Scientist: The target is an SMI1/KNR4 family protein from Corynebacterium.

Target sequence: MLTPENFDRNEGVILTPYEFSDEQIAQATEGLPEWLPSEYKQFFKNFGDFKAPGFTLYSPLYSPQEMYFIRTGYRRFQEIFPPLTSDPENWIPIGHYDGFSYAAYHLMDSGQVEIGSYDFESDAYFNGPFSTLEDWINSYAK

Starting minibinder: MKEYLKRFKEKFDRQVKKGRMTPPLMEHVLENLEHYIEDNVKDEDKKEEAIERFEELRGEDNPIDLAFEIVEEYSN

Predicted starting complex, target first:
């Protein structure tokens, strides 16, 4: 279970309670691959944001024109990153650290989905991979 | 310049060397540097000045290298 209080003593790490409507979540995730884990939409039924050092979460909080709006961030990733990844359709970014590093879901050849902090410039995780969004978020807890 | 920006520049330089810097990726790098200024330059007048200089870069032959110079100048 994600508990905002577990992050109160972590500098720069904040999990913010909020409840988006089903319509807001659906609009924000429109056009994303069907393999997107349901936990991602479930997250936005209880939380509005997760902040970590140097990281910005994509969310329904932003306007559709902003790069941090969920489907806009996804669309931009698909336009920009084909030169840097052999399988861009198997990645769904959920936020980014810098222009080359993202938190993202990755669909594996096995059909399993992982999530973690990945650097597309060096082709390596720098946090993870994890099996669930909750595990990835809780990796920032003390 | 923060260690973060130094590492970002190194990543950019490697991708240039590999021939992977397409126009969309170059614009993406500029957008990331602009956001870095927005987030890290506390003086609002200096922030606005830096953003104006970024807008002038789009006509230059070497906009990304100049952008990194601007970020370094305004991040002190």
């Amino acid at each position: 279970m994600l508990t905002p209080e577990n992050f109160d003593r972590n500098e720069g790490v904040i999990l913010t309670p909020y409840e988006f409507s089903d319509e807001q979540i659906a609009q924000a995730t429109e056009g994303l691959p069907e393999w997107l884990p349901s936990e991602y939409k479930q997250f936005f039924k209880n939380f509005g944001d997760f902040k970590a050092p140097g990281f910005t979460l994509y969310s329904p909080l932003y306007s559709p024109q902003e790069m941090y709006f969920i489907r806009t961030g996804y669309r931009r990733f698909q336009e920009i990153f084909p030169p840097l990844t052999s399988d861009p359709e198997n990645w769904i970014p959920i936020g980014h650290y810098d222009g080359f590093s993202y938190a993202a879901y990755h669909l594996m050849d096995s059909g399993q989905v992982e999530i973690g902090s990945y650097d597309f410039e060096s082709d390596a995780y720098f946090n993870g991979p994890f099996s669930t969004l909750e595990d990835w978020i809780n990796s920032y807890a003390k | 310049m923060k260690e973060y920006l130094k590492r970002f520049k190194e990543k950019f330089d490697r991708q240039v060397k590999k021939g992977r810097m397409t126009p969309p990726l170059m614009e993406h790098v500029l957008e990331n540097l602009e956001h870095y200024i927005e987030d890290n330059v506390k003086d609002e007048d200096k922030k606005e000045e830096a953003i104006e200089r970024f807008e002038e870069l789009r006509g230059e032959d070497n906009p990304i290298d100049l952008a990194f110079e601007i970020v370094e100048e305004y991040s002190n």

Colleague: However plausible, the structures and binding effects here are predictions, not measurements.

Scientist: What does K11L+R20V do to the binder?

Colleague: Predicted affinity falls sharply, and no reliable binding pose emerges. In the starting design, K11 on helix 1 forms salt bridges with the target's D98 and D119 and a hydrogen bond to its S101, while loop residue R20 rests against target P83 and L84. Leucine cannot pair with acids, a likely cause, though R20V may contribute.

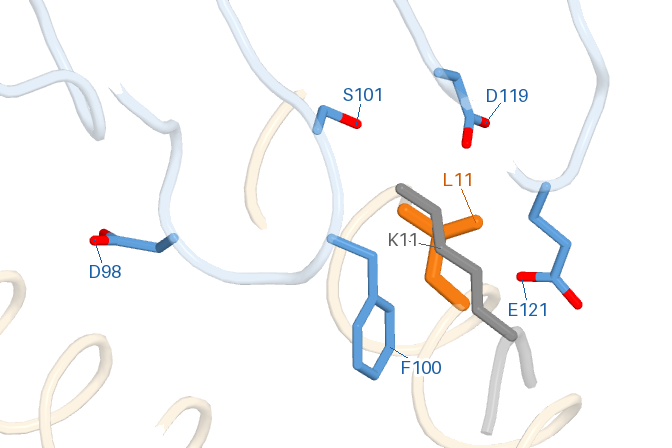
K11L is shown with the old side chain gray, the new one orange, and target D98, S101 and D119 blue. Only one of the repeated predictions is pictured each time, with dashes for its possible hydrogen bonds; the text follows the consensus of the predictions, so the two can differ.

Scientist: What about F8Q+V29I, on helices 1 and 2?

Colleague: This variant is predicted to bind more tightly and becomes the reference for further replacements. Q8 lies against target D98 and F100, as phenylalanine does, but its amide adds a hydrogen bond to the backbone of target G99, while binder H28 loses its own bond there. I29, like valine, touches target F100.

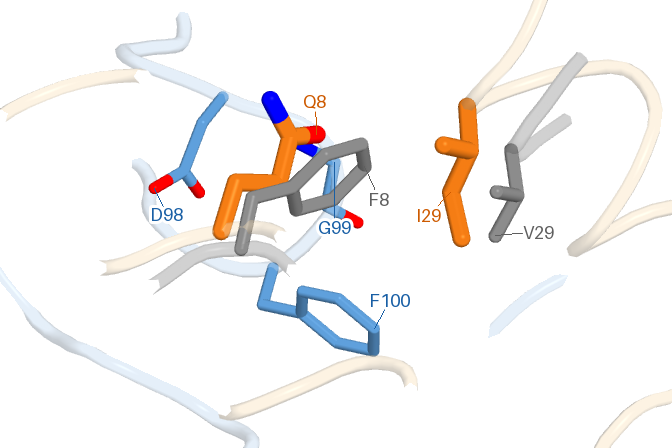
F8Q+V29I appears beside target D98, G99 and F100.

Scientist: How does K11N+F12M fare, both on helix 1?

Colleague: It is expected to be a much weaker binder, with no dependable pose. Asparagine is short and neutral, so it probably cannot replace lysine between the target's aspartates. Methionine also removes the binder's F12 ring, which meets target F100.

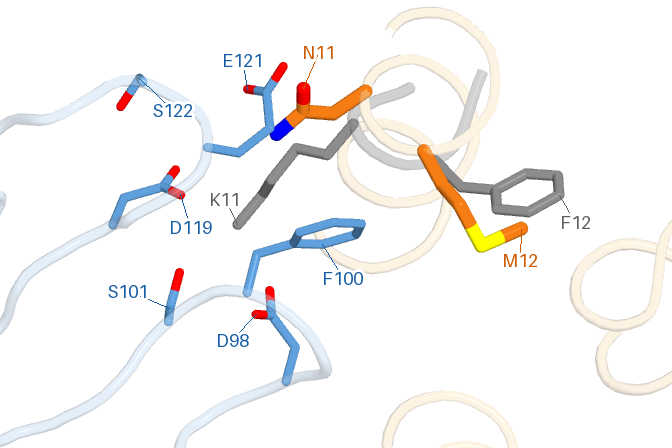
K11N+F12M is laid onto the earlier pose, near target D98, F100 and D119.

Scientist: And I29V+E34Y, on helix 2?

Colleague: Predicted affinity is about unchanged, so the reference stays. Valine still reaches target F100, and neither residue at binder position 34 holds a lasting contact. Since restoring valine seems to cost little, F8Q probably accounts for the earlier gain.

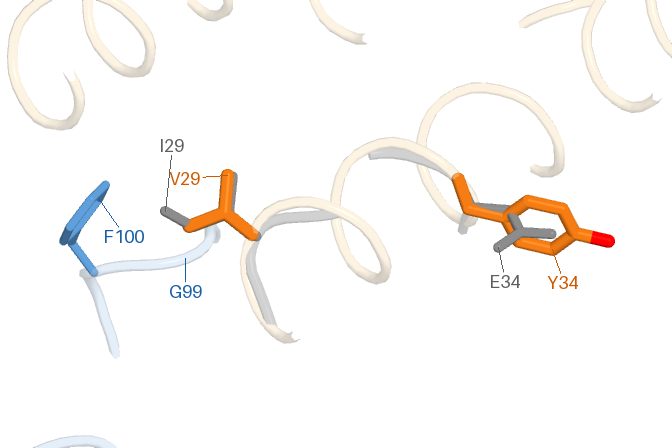
I29V+E34Y is shown with target G99 and F100.

Scientist: What happens with Q15I+I29R?

Colleague: Predicted affinity is far lower, and the binder finds no convincing placement. Its Q15, on helix 1, touches target L84 and F100 and hydrogen-bonds to target E121, a bond isoleucine's side chain cannot make. Arginine puts a charge where binder I29 meets the target's F100 ring. Either could be responsible.

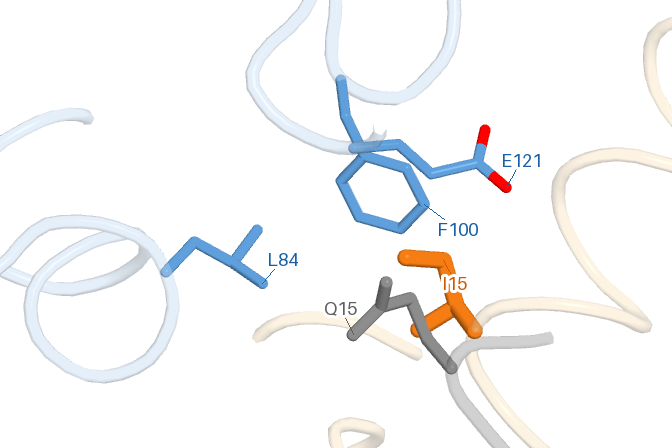
Q15I is drawn with target L84, F100 and E121.

Scientist: What about K11N+R14K, on helix 1?

Colleague: The variant is predicted to bind far more weakly, without a reliable pose. In the reference, R14 forms a salt bridge with target E121. Lysine preserves that positive charge, so suspicion falls mainly on losing the charge at binder position 11.

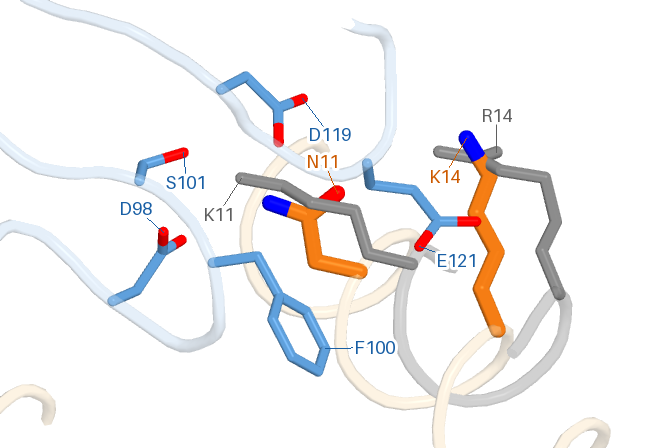
K11N+R14K appears with target D98, D119 and E121.

Scientist: How does F12Y+E31R compare?

Colleague: Predicted affinity falls. Binder E31, on helix 2, pairs with target R76. Arginine keeps the contact with target M67 but loses that salt bridge, and the like charges may repel. Binder Y12 also only grazes target F100, where phenylalanine makes firmer contact.

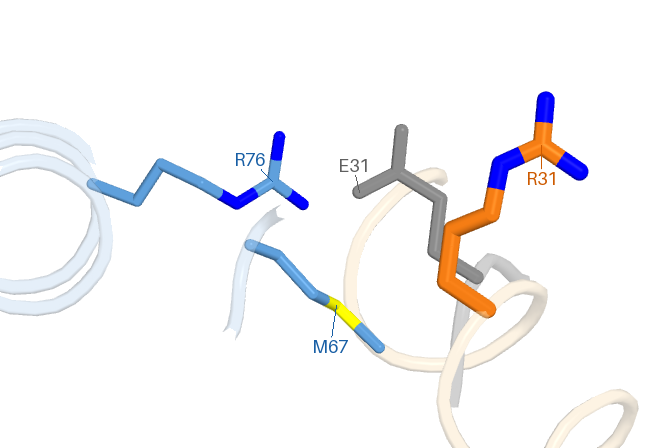
E31R is shown beside target M67 and R76.

Scientist: And H28E+N32S, on helix 2?

Colleague: It is expected to be a weaker binder. E28 keeps histidine's contact with target I80 and hydrogen bond to Y102, loses the target's G99, and adds bonds to its R76 and H96. However, binder N32 hydrogen-bonds to target H96 and lies against its D98, whereas the shorter serine only brushes the surface. These losses may outweigh the new bonds.

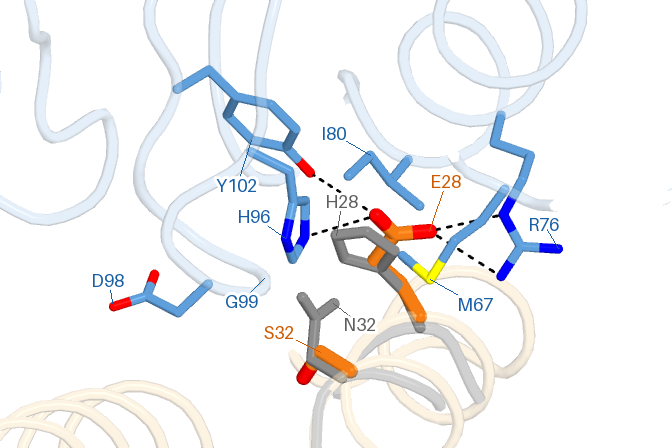
H28E+N32S is drawn with target R76, H96, D98 and Y102.

Scientist: What does K11R+H28E+H35F do?

Colleague: Predicted affinity falls steeply, leaving no trustworthy pose. Arginine keeps the charge at binder position 11, so lysine's shape may matter too. But the variant also replaces H28 and H35, the latter touching target M67 and Y68 from helix 2, so the cause is unresolved.

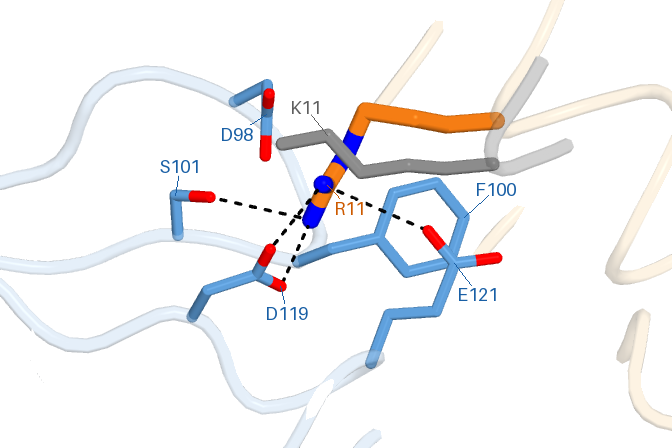
K11R appears with target D98, S101 and D119.

Scientist: What about K11F+E31F?

Colleague: Predicted affinity is much lower, and the placement is uncertain. Phenylalanine can reproduce neither K11's salt bridges to target D98 and D119 nor E31's to target R76. Hydrophobic bulk seems a poor substitute at these charged sites.

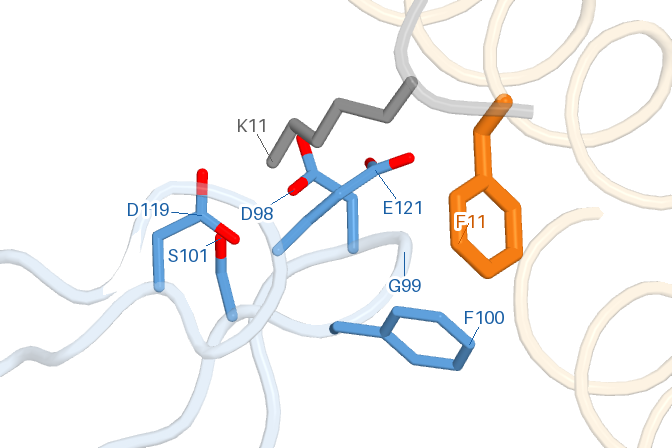
K11F is shown near target D98, F100 and D119.

Scientist: How does Q8E+N32K fare?

Colleague: It is predicted to bind much more weakly. Glutamate cannot donate Q8's hydrogen bond to the target's G99 backbone and makes only glancing contact. Binder K32 trades the hydrogen bond with target H96 for a salt bridge with target D98, while binder K11 loses its bonds to D98 and S101. The two lysines may compete, and D98 may repel binder E8.

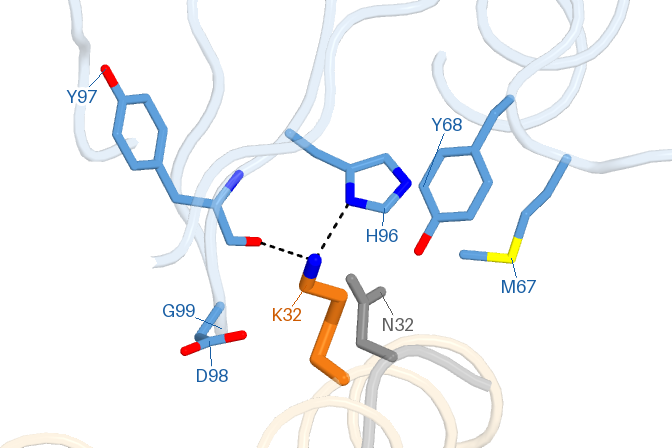
N32K is drawn with target H96, Y97 and D98.

Scientist: And K18Y+E31H, on helices 1 and 2?

Colleague: Predicted affinity is lower. H31 still touches target M67 but loses the salt bridge to target R76, which again suggests that an acid suits this position. Y18 gives up lysine's faint contact with target E121, and binder Q15 and H35 lose some packing.

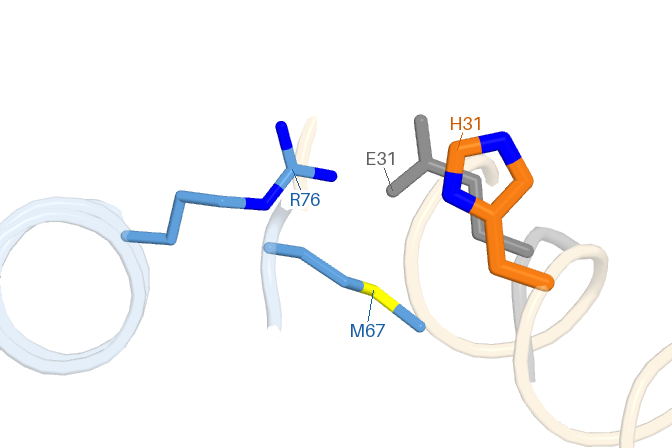
E31H appears beside target M67 and R76.

Scientist: What happens with K18N+L25K?

Colleague: The variant is expected to be a weaker binder. Its helix 2 loses L25, which nestles against target I80 and F100. Lysine only skims the target's I80 and F81, plausibly because charge suits this hydrophobic patch poorly. Binder N18 has no stable contact, and Q15 loses its hydrogen bond to target E121.

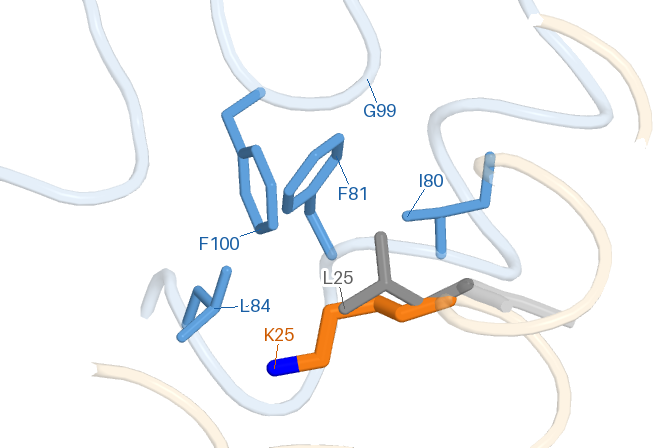
L25K is shown with target I80, F81 and F100.

Scientist: What about R7N+E31D+F54L?

Colleague: Predicted affinity rises, making this the reference. D31 keeps both the contact with target M67 and the salt bridge to target R76, and binder P24 now meets target I80. The shorter acid may let helix 2 sit better. Binder positions 7 and 54, on helices 1 and 3, have no persistent target contact before or after, but could contribute indirectly.

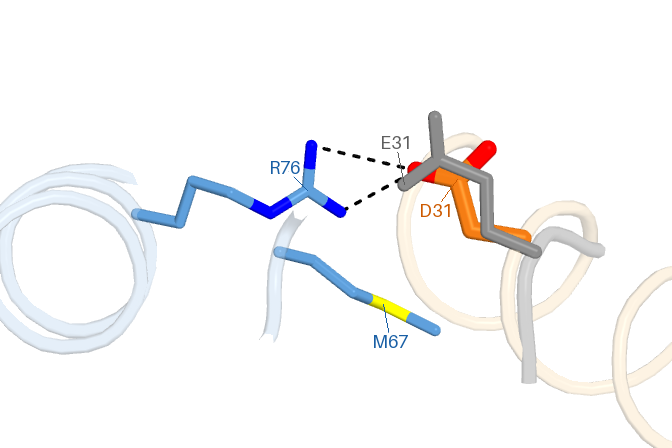
E31D is drawn beside target M67 and R76.

Scientist: How does L25F+I29N compare?

Colleague: Predicted affinity falls sharply. F25 keeps leucine's partners and also reaches target F81, L84 and G99, but N29 scarcely meets target F100, and binder P24 loses target I80. A polar residue may sit badly against F100, or the larger ring may disturb the fit despite its wider contact.

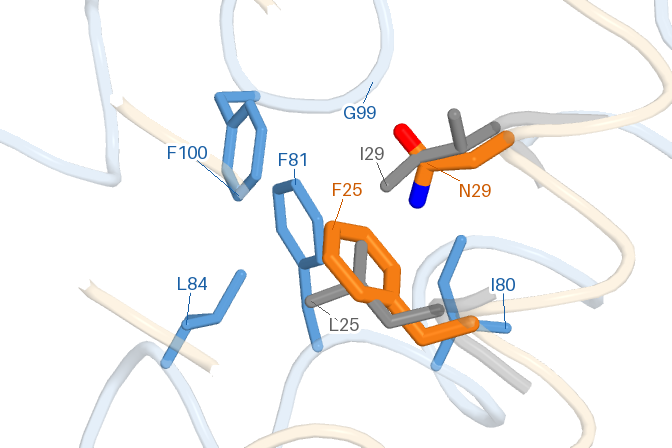
L25F+I29N appears with target I80, F81, L84 and F100.

Scientist: And Q15L+H28Y?

Colleague: It is predicted to bind far more weakly, with no credible pose. Leucine, like isoleucine, cannot supply Q15's hydrogen bond to target E121. Tyrosine may also be too large where H28 fits among target I80, H96, G99 and Y102.

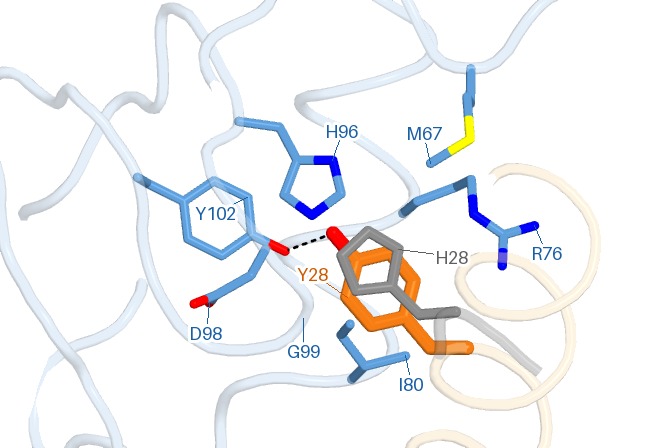
H28Y is shown with target I80, H96, G99 and Y102.

Scientist: What does L57A+I64V do, on helices 3 and 4?

Colleague: Predicted affinity is higher, and both replacements are kept. Each trims a hydrophobic side chain, but neither position steadily touches the target before or after, so the contacts do not explain the gain.

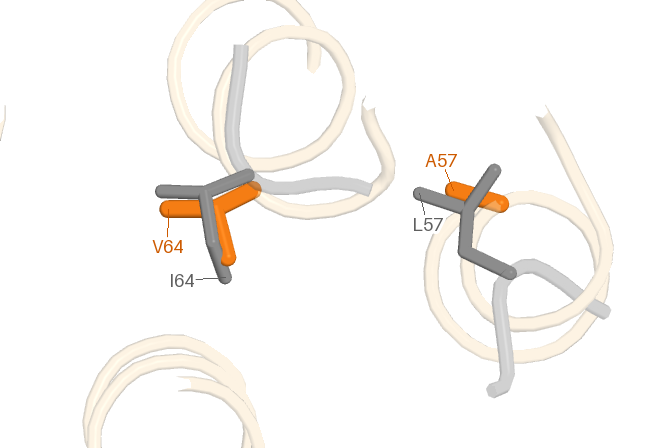
L57A+I64V is shown with no target residue close enough to draw.

Scientist: Which design is best overall?

Colleague: The one carrying R7N+F8Q+V29I+E31D+F54L+L57A+I64V. It is expected to be a much stronger binder than the starting design, and its interface is modelled with confidence.

Final sequence: MKEYLKNQKEKFDRQVKKGRMTPPLMEHILDNLEHYIEDNVKDEDKKEEAIERLEEARGEDNPVDLAFEIVEEYSN

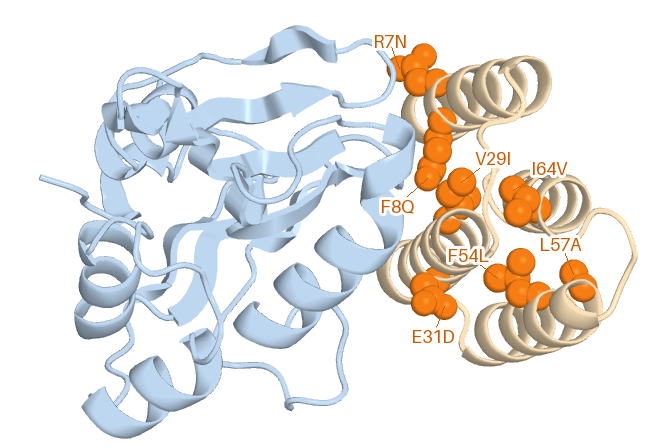
The final complex shows the target pale blue, the binder pale orange, and side chains differing from the start as orange spheres.

Scientist: So what does this target want from a binder?

Colleague: On helix 1, the predictions favor positive charges and hydrogen-bond donors: K11 for target D98, D119 and S101, R14 and Q15 for target E121, and Q8 for the target's G99 backbone. On helix 2, they favor aliphatic side chains against target F100, namely leucine at 25 and isoleucine or valine at 29. They also favor H28 and N32 for bonding to target Y102 and H96, respectively, and an acid at 31 for target R76.

Because the replacements come in groups, these preferences are inferences. The predictions argue against replacing binder K11, even with arginine, making position 15 hydrophobic, putting polar or charged residues at 25 or 29, and removing the negative charge at 31.